Reading the interface of a minibinder, mutant by mutant

The target is NADH dehydrogenase [ubiquinone] 1 alpha subcomplex assembly factor 3, from Alphaproteobacteria.

Target sequence: MSLDITPQVPASRQIVRAYGDGGFNISGVQHEGSVFVFLEETRAWSGEITLDALEPVIHLINKPEILIIGCGSTFELPDEALRAALKAHGIALEWMDTAAACRTYNVLALEERSVAAALVAVV

Starting minibinder sequence: NNGETPAEAAVFSRFLLESLRRLFPGRSEKFVRGFVAIGQEERRKASGGWYSLDDFLRIMEELKRAE

Modelled complex:
């Protein structure tokens, strides 16, 4: 009953271990710059938060039900047109700073939710 | 250096709370607010340009269990 404090997940599950200095440590692998984090792989991303730049997420065969956008360290209001466009593709958008996005993605990924993250790198 | 002012952090916390309520509708307000509060404290304690996330996951699993 109390044994769920250390979740069991596949070794390939992508988990953000650290962030900063313009990059991320994802499951022990260092990545420079902004990234898409999918449950089973991590891919480079320009960091541009536009529908065009998010096409790799939209056109996946295993398209996530939830996309967490980590928009950096500077506050910006969510782009509601982008949210509507992603919803039309069956993707629920959640918008937050990069640090919060790393934490939120990790919790959802360990709960085995259908989630991906698009993380703008921070220093 | 997190690069964020206290005012900006408060606004992000409000958006984050709303997102967490949508993402975790069965979780208590203690869980949701703990998520935010622990994240804020971890951000303040970062050093060396990197912020480790491993302790956050352990703490959040403990909060789930306490519910």
């Amino acid at each position: 009953m109390s044994l769920d404090i250390t979740p069991q997940v596949p070794a390939s599950r992508q988990i953000v271990r650290a962030y900063g200095d313009g990059g991320f440590n994802i499951s022990g692998v260092q990545h420079e710059g902004s990234v898409f984090v999918f449950l089973e792989e991590t891919r480079a991303w320009s960091g541009e938060i536009t529908l065009d730049a998010l096409e790799p997420v939209i056109h996946l065969i295993n398209k996530p039900e939830i996309l967490i956008i980590g928009c950096g360290s500077t506050f910006e209001l969510p782009d509601e047109a982008l949210r509507a466009a992603l919803k039309a593709h069956g993707i629920a958008l959640e918008w937050m700073d990069t640090a919060a996005a790393c934490r939120t993605y990790n919790v959802l990924a360990l709960e085995e939710r259908s989630v991906a993250a698009a993380l703008v790198a921070v220093v | 250096n997190n690069g964020e002012t206290p005012a900006e952090a408060a606004v992000f916390s409000r958006f984050l709370l709303e997102s967490l309520r949508r993402l975790f509708p069965g979780r208590s307000e203690k869980f949701v607010r703990g998520f935010v509060a622990i994240g804020q404290e971890e951000r303040r304690k970062a050093s060396g340009g990197w912020y480790s996330l491993d302790d956050f996951l352990r703490i959040m699993e403990e909060l789930k269990r306490a519910e």

All the structures and effects on binding described here come from computational prediction, and none from a laboratory measurement.

The first mutant is L20Y, made from the starting design, which serves as the incumbent, the best design so far. L20, in the binder's first helix, only grazes target T104. There is reason to expect that L20Y makes binding much weaker, and it is dropped. The mutant cannot be placed reliably on the target, perhaps because a tyrosine ring needs more room than this site offers.

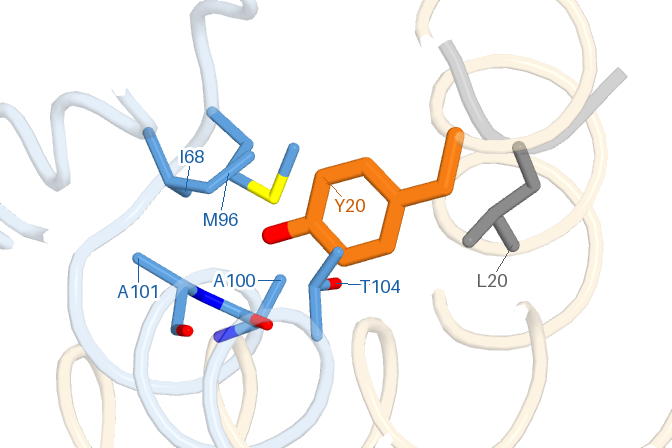
L20Y is overlaid on the incumbent's pose, with the old side chain gray, the new one orange, and target I68, M96, A100, A101 and T104 blue. Here and below, any dashes link polar atoms that lie close in one sampled model; a bond that most other predictions lack is treated as absent in the text.

D54Y replaces an aspartate in the binder's third helix that forms a salt bridge with target R17. Built from the incumbent, this mutant is predicted to be by far the weaker binder and is set aside. No dependable pose emerges, so the effect of removing the charge cannot be separated here from that of adding a ring.

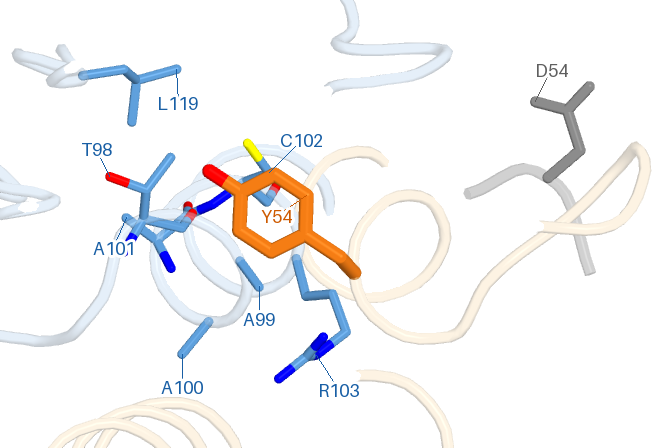
D54Y is overlaid on the incumbent's pose near target T98 through R103 and L119.

D54W puts tryptophan in place of the same partner of target R17. With this change, the binder likely ranks far below the incumbent, so D54 stays. The placement is again uncertain. Taken together, the two mutants suggest that this position accommodates large aromatic side chains poorly.

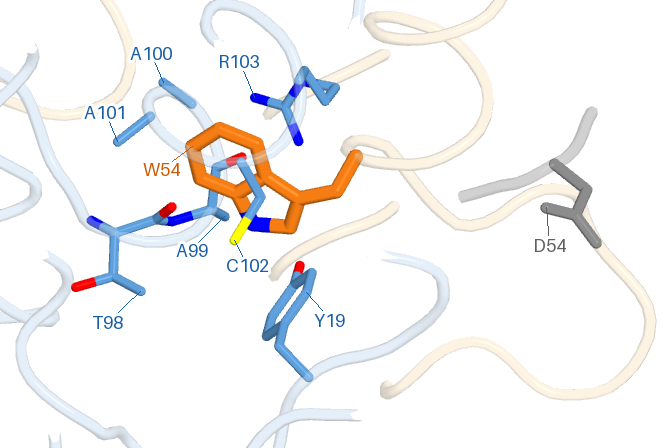
D54W is overlaid on the incumbent's pose near target Y19 and T98 through R103.

F12R changes a first-helix phenylalanine that rests against target loop residues S73, T74, F75 and D97. Relative to the incumbent, F12R makes the predicted interaction much stronger, and the mutant becomes the new incumbent. R12 keeps only the contact with target F75, so the contacts do not explain the gain. A flexible, positive side chain may suit these partly polar loops better than a hydrophobic ring does.

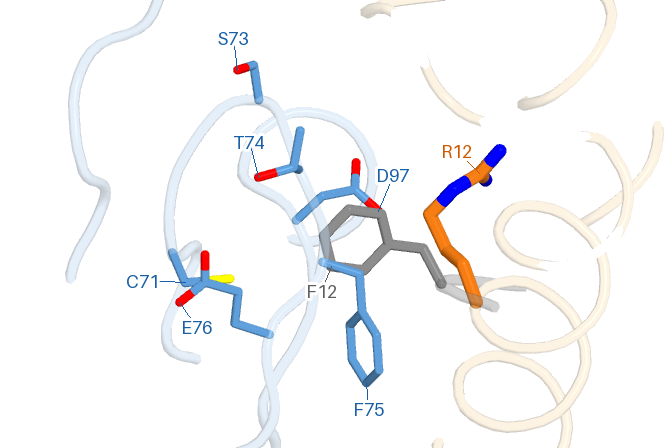
F12R is shown with target S73, T74, F75, E76 and D97.

W50V shrinks a tryptophan on the binder's strand that lies across target A18 through D21, F24, N25 and Q30. Here the model has the mutant binding about as well as the incumbent, which keeps its place. V50 makes no lasting contact, and binder L53 loses touch with target R103. The broad footprint of the tryptophan apparently contributes less than its size suggests.

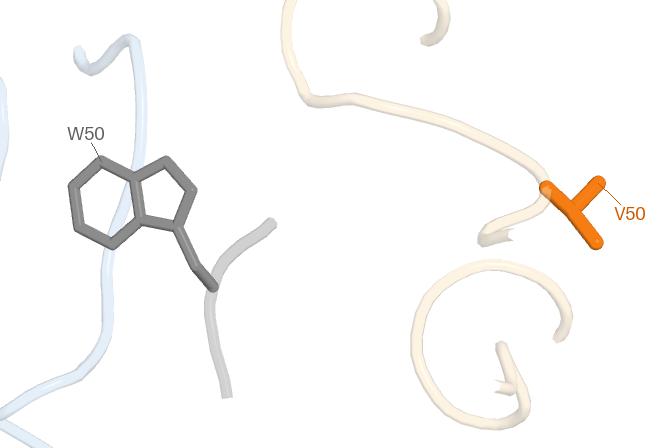
W50V is shown with the old binder overlaid on the new pose and no target residue close enough to draw.

S19Y/L23W enlarges two first-helix residues. S19 hydrogen-bonds to target E94, while L23 sits against target I66, E94 and L108 and makes a backbone hydrogen bond to target R113. Predicted affinity for this pair is severely compromised, and neither change is kept. The model finds no convincing arrangement of the complex. Crowding against the target's strands is plausible, though either ring could be responsible.

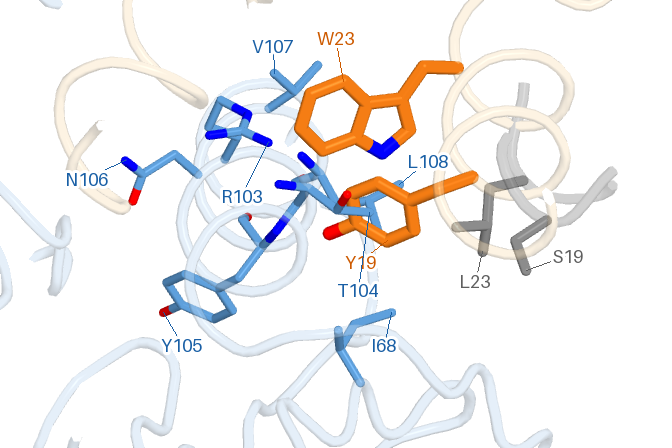
S19Y/L23W is overlaid on the incumbent's pose near target I68 and R103 through L108.

L23Y/F56Q changes that same leucine along with F56, a third-helix residue that leans on target R103 and V107. Binding can be expected to weaken sharply, so the incumbent stands. The binder shifts: Y23 has no stable contact, Q56 touches only target R103, binder L16 leaves target M96 and A100, and binder L53 leaves R103. Hydrophobic packing probably suffers at both changed sites, but their shares cannot be separated.

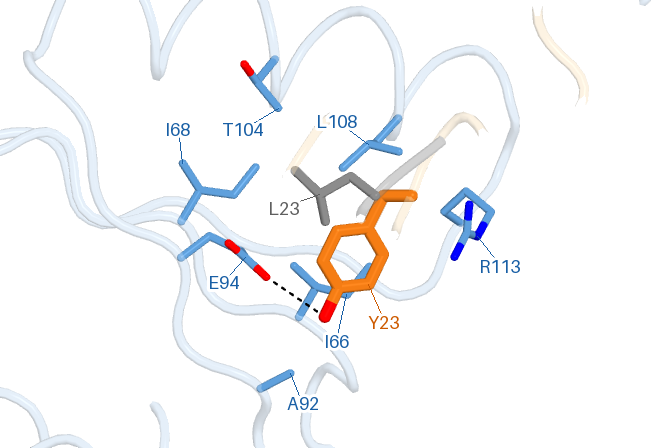
L23Y is shown with target I66, I68, E94, L108 and R113.

F35D puts a carboxylate in the second helix, where phenylalanine covers target R103, T104 and V107. Made from the incumbent, this mutant is computed to be much the weaker binder and is discarded. D35 gains a salt bridge and a backbone hydrogen bond with target R103, and binder L57 and M60 pick up contacts. However, binder L53 loses R103 and binder K64 loses its salt bridge to target E111. The new charge pair seemingly cannot replace a ring's nonpolar cover of the target helix.

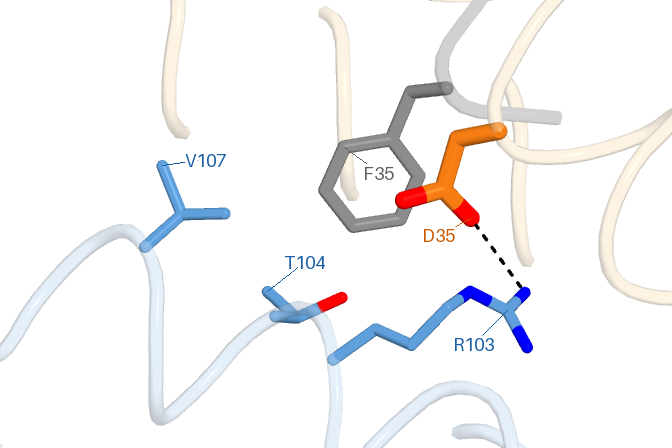
F35D is shown with target R103, T104 and V107.

G39D adds a carboxylate one turn farther along, where glycine just brushes target R103. With G39D, the binder likely ranks above the incumbent, and the change is carried forward with F12R. D39 lies against R103 and forms a salt bridge with it, while binder L23 reaches target I68. Binder R43 also comes near R103, a possible repulsion. The likely advantage over F35D is that this aspartate pairs with the arginine without giving up a hydrophobic side chain.

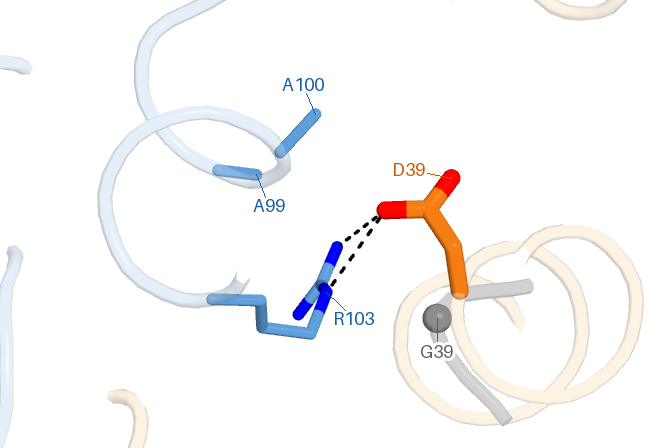
G39D is shown with target A99, A100 and R103.

R22E/G49Y alters two separate regions. R22, in the first helix, forms a salt bridge with target E94 while sitting near the positive target R83, and loop residue G49 shares a backbone hydrogen bond with target D21. Compared with the incumbent, the modelled interaction is weaker, and the pair is dropped. E22 now faces the like charge of E94. Y49 touches target G20 and D21 and hydrogen-bonds to D21, but the backbone pairing is gone. Charge repulsion, the altered loop or both could account for the loss.

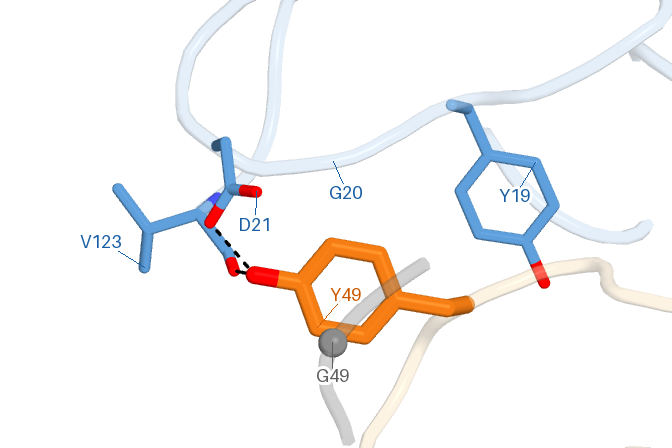
G49Y is shown with target Y19, G20, D21 and V123, with the old binder overlaid on the new pose.

A7E adds a charge early in the first helix, where alanine has no consistent contact with the target. The upshot is that predicted binding stays about the same, and A7 remains. The glutamate finds no partner either, which probably explains the indifference.

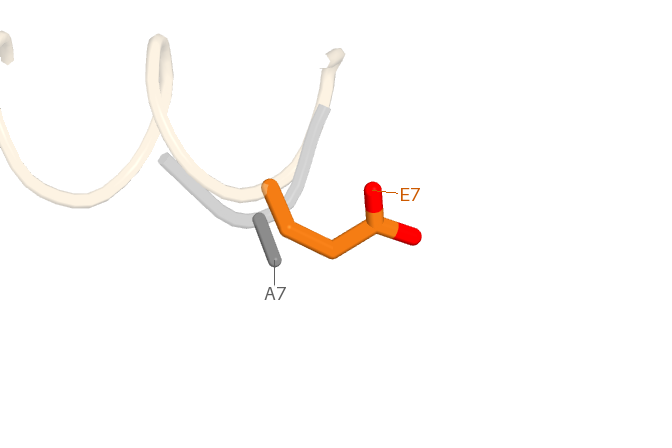
A7E is shown with no target residue close enough to draw.

G48S/F56L changes a loop glycine with no regular target contact and the phenylalanine on target R103 and V107. Computed affinity is essentially unaltered, and the incumbent is retained. S48 skims target D21, and L56 touches target R103 and N106, while binder L57 loses N106. Leucine seems to supply enough nonpolar surface at position 56, at least in this pairing.

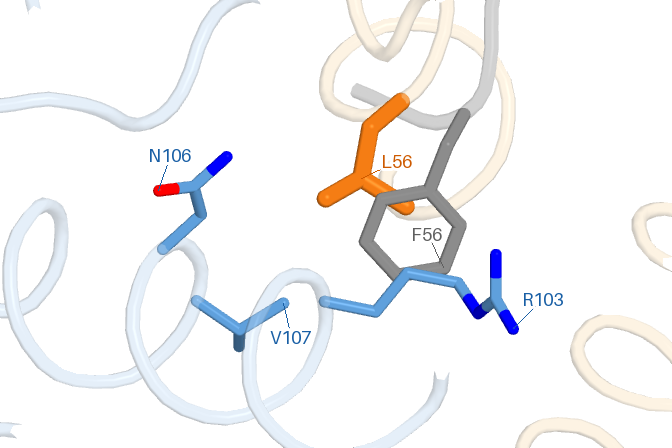
F56L is shown with target R103, N106 and V107.

L23I/F24L changes neighbors at the end of the first helix. Binder L23 nestles against target I66, I68, E94 and L108, and binder F24, in the following loop, meets target V107 and L108. There is reason to expect binding that is neither stronger nor weaker, so the pair is not adopted. I23 loses I68 but keeps the other contacts and the backbone hydrogen bond to target R113, and L24 keeps both partners. This patch appears to accept modest hydrophobic substitutions.

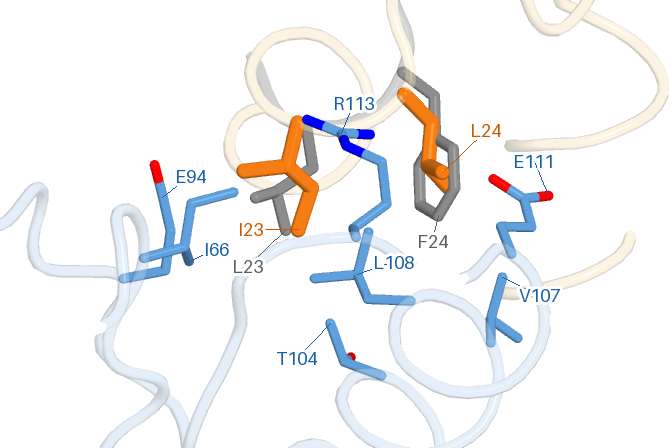
L23I/F24L is shown with target I66, E94, V107, L108 and R113.

Y51V/L57M changes a strand tyrosine that touches target Y19 and pairs with its backbone, and a third-helix leucine on target N106 and L110. Built from the incumbent, this mutant is predicted to be the stronger binder and takes its place. Both new residues keep those contacts, and binder L53 gains target A18. Valine's preference for strands or methionine's flexibility might improve the fit, but neither change is tested alone.

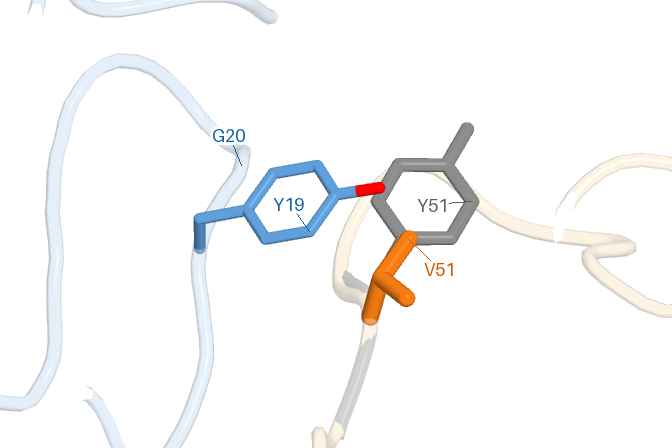
Y51V is shown with target Y19 and G20.

W50L/L53R changes the strand tryptophan, which spreads over the region around target Y19, and a third-helix leucine. L53 sits among target V16 through Y19, C102 and R103, and pairs with the backbone of target R17. With both changes, the binder likely falls far below the incumbent, and they are rejected. L50 only grazes target R17 and A18, R53 meets the like charge of R17, and binder G49 and V51 lose their backbone bonds to the target. Since W50V is tolerated, the arginine is the likelier cause, though this mutant does not isolate it.

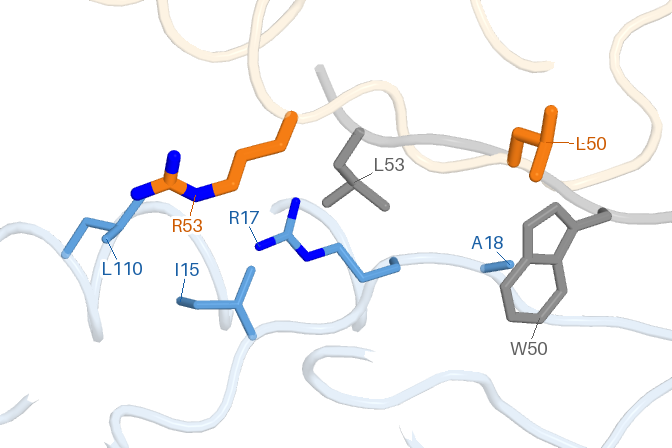
W50L/L53R is shown with target I15, R17, A18 and L110, with the old binder overlaid on the new pose.

L53W changes only that leucine, lodged between the target's R17 strand and R103 helix. Relative to the incumbent, the interaction is predicted to be far weaker, so L53 stays. W53 lies instead on target I15, N106 and L110. Its backbone bond to target R17 is gone, as is the one between binder G49 and target D21. Tryptophan is hydrophobic too, but is probably too large for the leucine's niche.

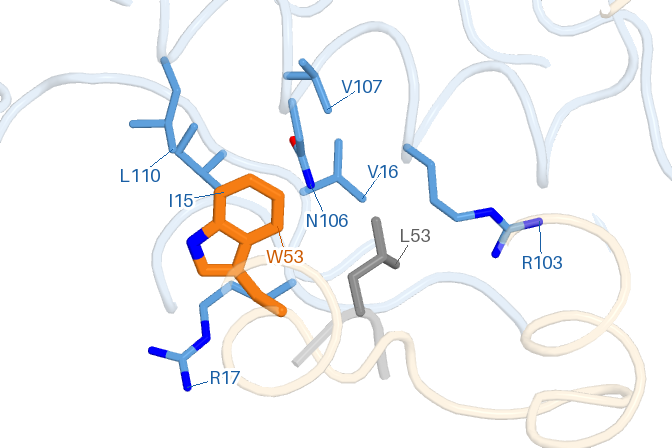
L53W is shown with target I15, V16, R17, R103, N106 and L110.

V36A/M60I changes a second-helix valine without a persistent target contact and a third-helix methionine on target V107. In short, the mutant is expected to bind about the same, and it is not carried forward. A36 stays out of contact and I60 still meets V107, which likely preserves the packing. The salt bridge from binder D54 to target R17 disappears without evident cost.

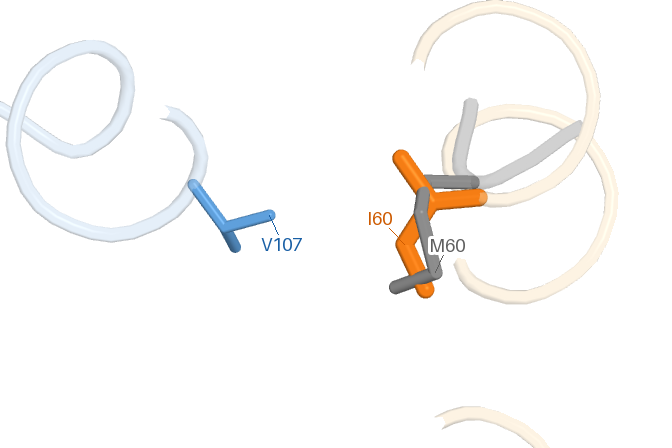
M60I is shown with target V107.

E18A removes a first-helix charge that has no steady partner on the target. Predicted affinity is about unchanged, and the incumbent holds. Binder A18 likewise stays clear of the target. Binder D54 again loses its bridge to target R17, suggesting that D54Y and D54W suffer from something beyond the missing charge pair, perhaps their bulk.

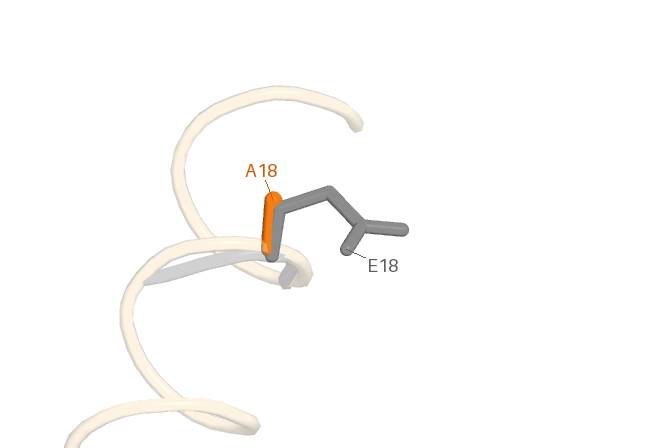
E18A is shown with no target residue close enough to draw.

The best design overall is F12R/G39D/Y51V/L57M. It is predicted to bind far better than the start, and its interface is modelled with confidence.

Final sequence: NNGETPAEAAVRSRFLLESLRRLFPGRSEKFVRGFVAIDQEERRKASGGWVSLDDFMRIMEELKRAE

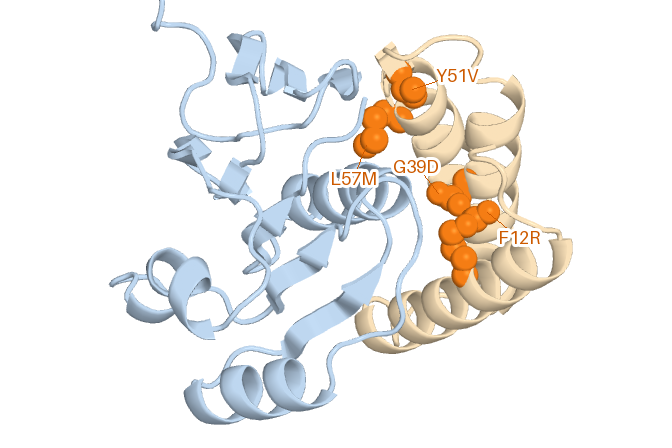
The whole final complex is shown with the target pale blue, the binder pale orange and the side chains of F12R/G39D/Y51V/L57M as orange spheres.

Against this target, the predictions favor well-sized hydrophobic side chains along the helix bearing target R103, V107 and L108 and the strands beside it. On the binder, that means leucine at 53 and 20, phenylalanine at 35, and leucine or isoleucine at 23. Positions 24, 56 and 60 appear to allow other nonpolar residues. The predictions also favor keeping the backbone pairing of binder G49, V51 and L53 with target D21, Y19 and R17, with valine at 51 and methionine at 57 taken together. The large side chain at 50 seems dispensable.

Around this core, the favored binder charges are arginine at 12 beside target F75, aspartate at 39 opposite target R103 and, less certainly, arginine at 22 opposite target E94. The predictions argue against tyrosine at 20, aspartate at 35, tryptophan at 53 and large aromatics at 54. On evidence from paired changes only, they also discourage large rings at 19, 23 and 49, glutamine at 56, and like charges facing target R17 or E94.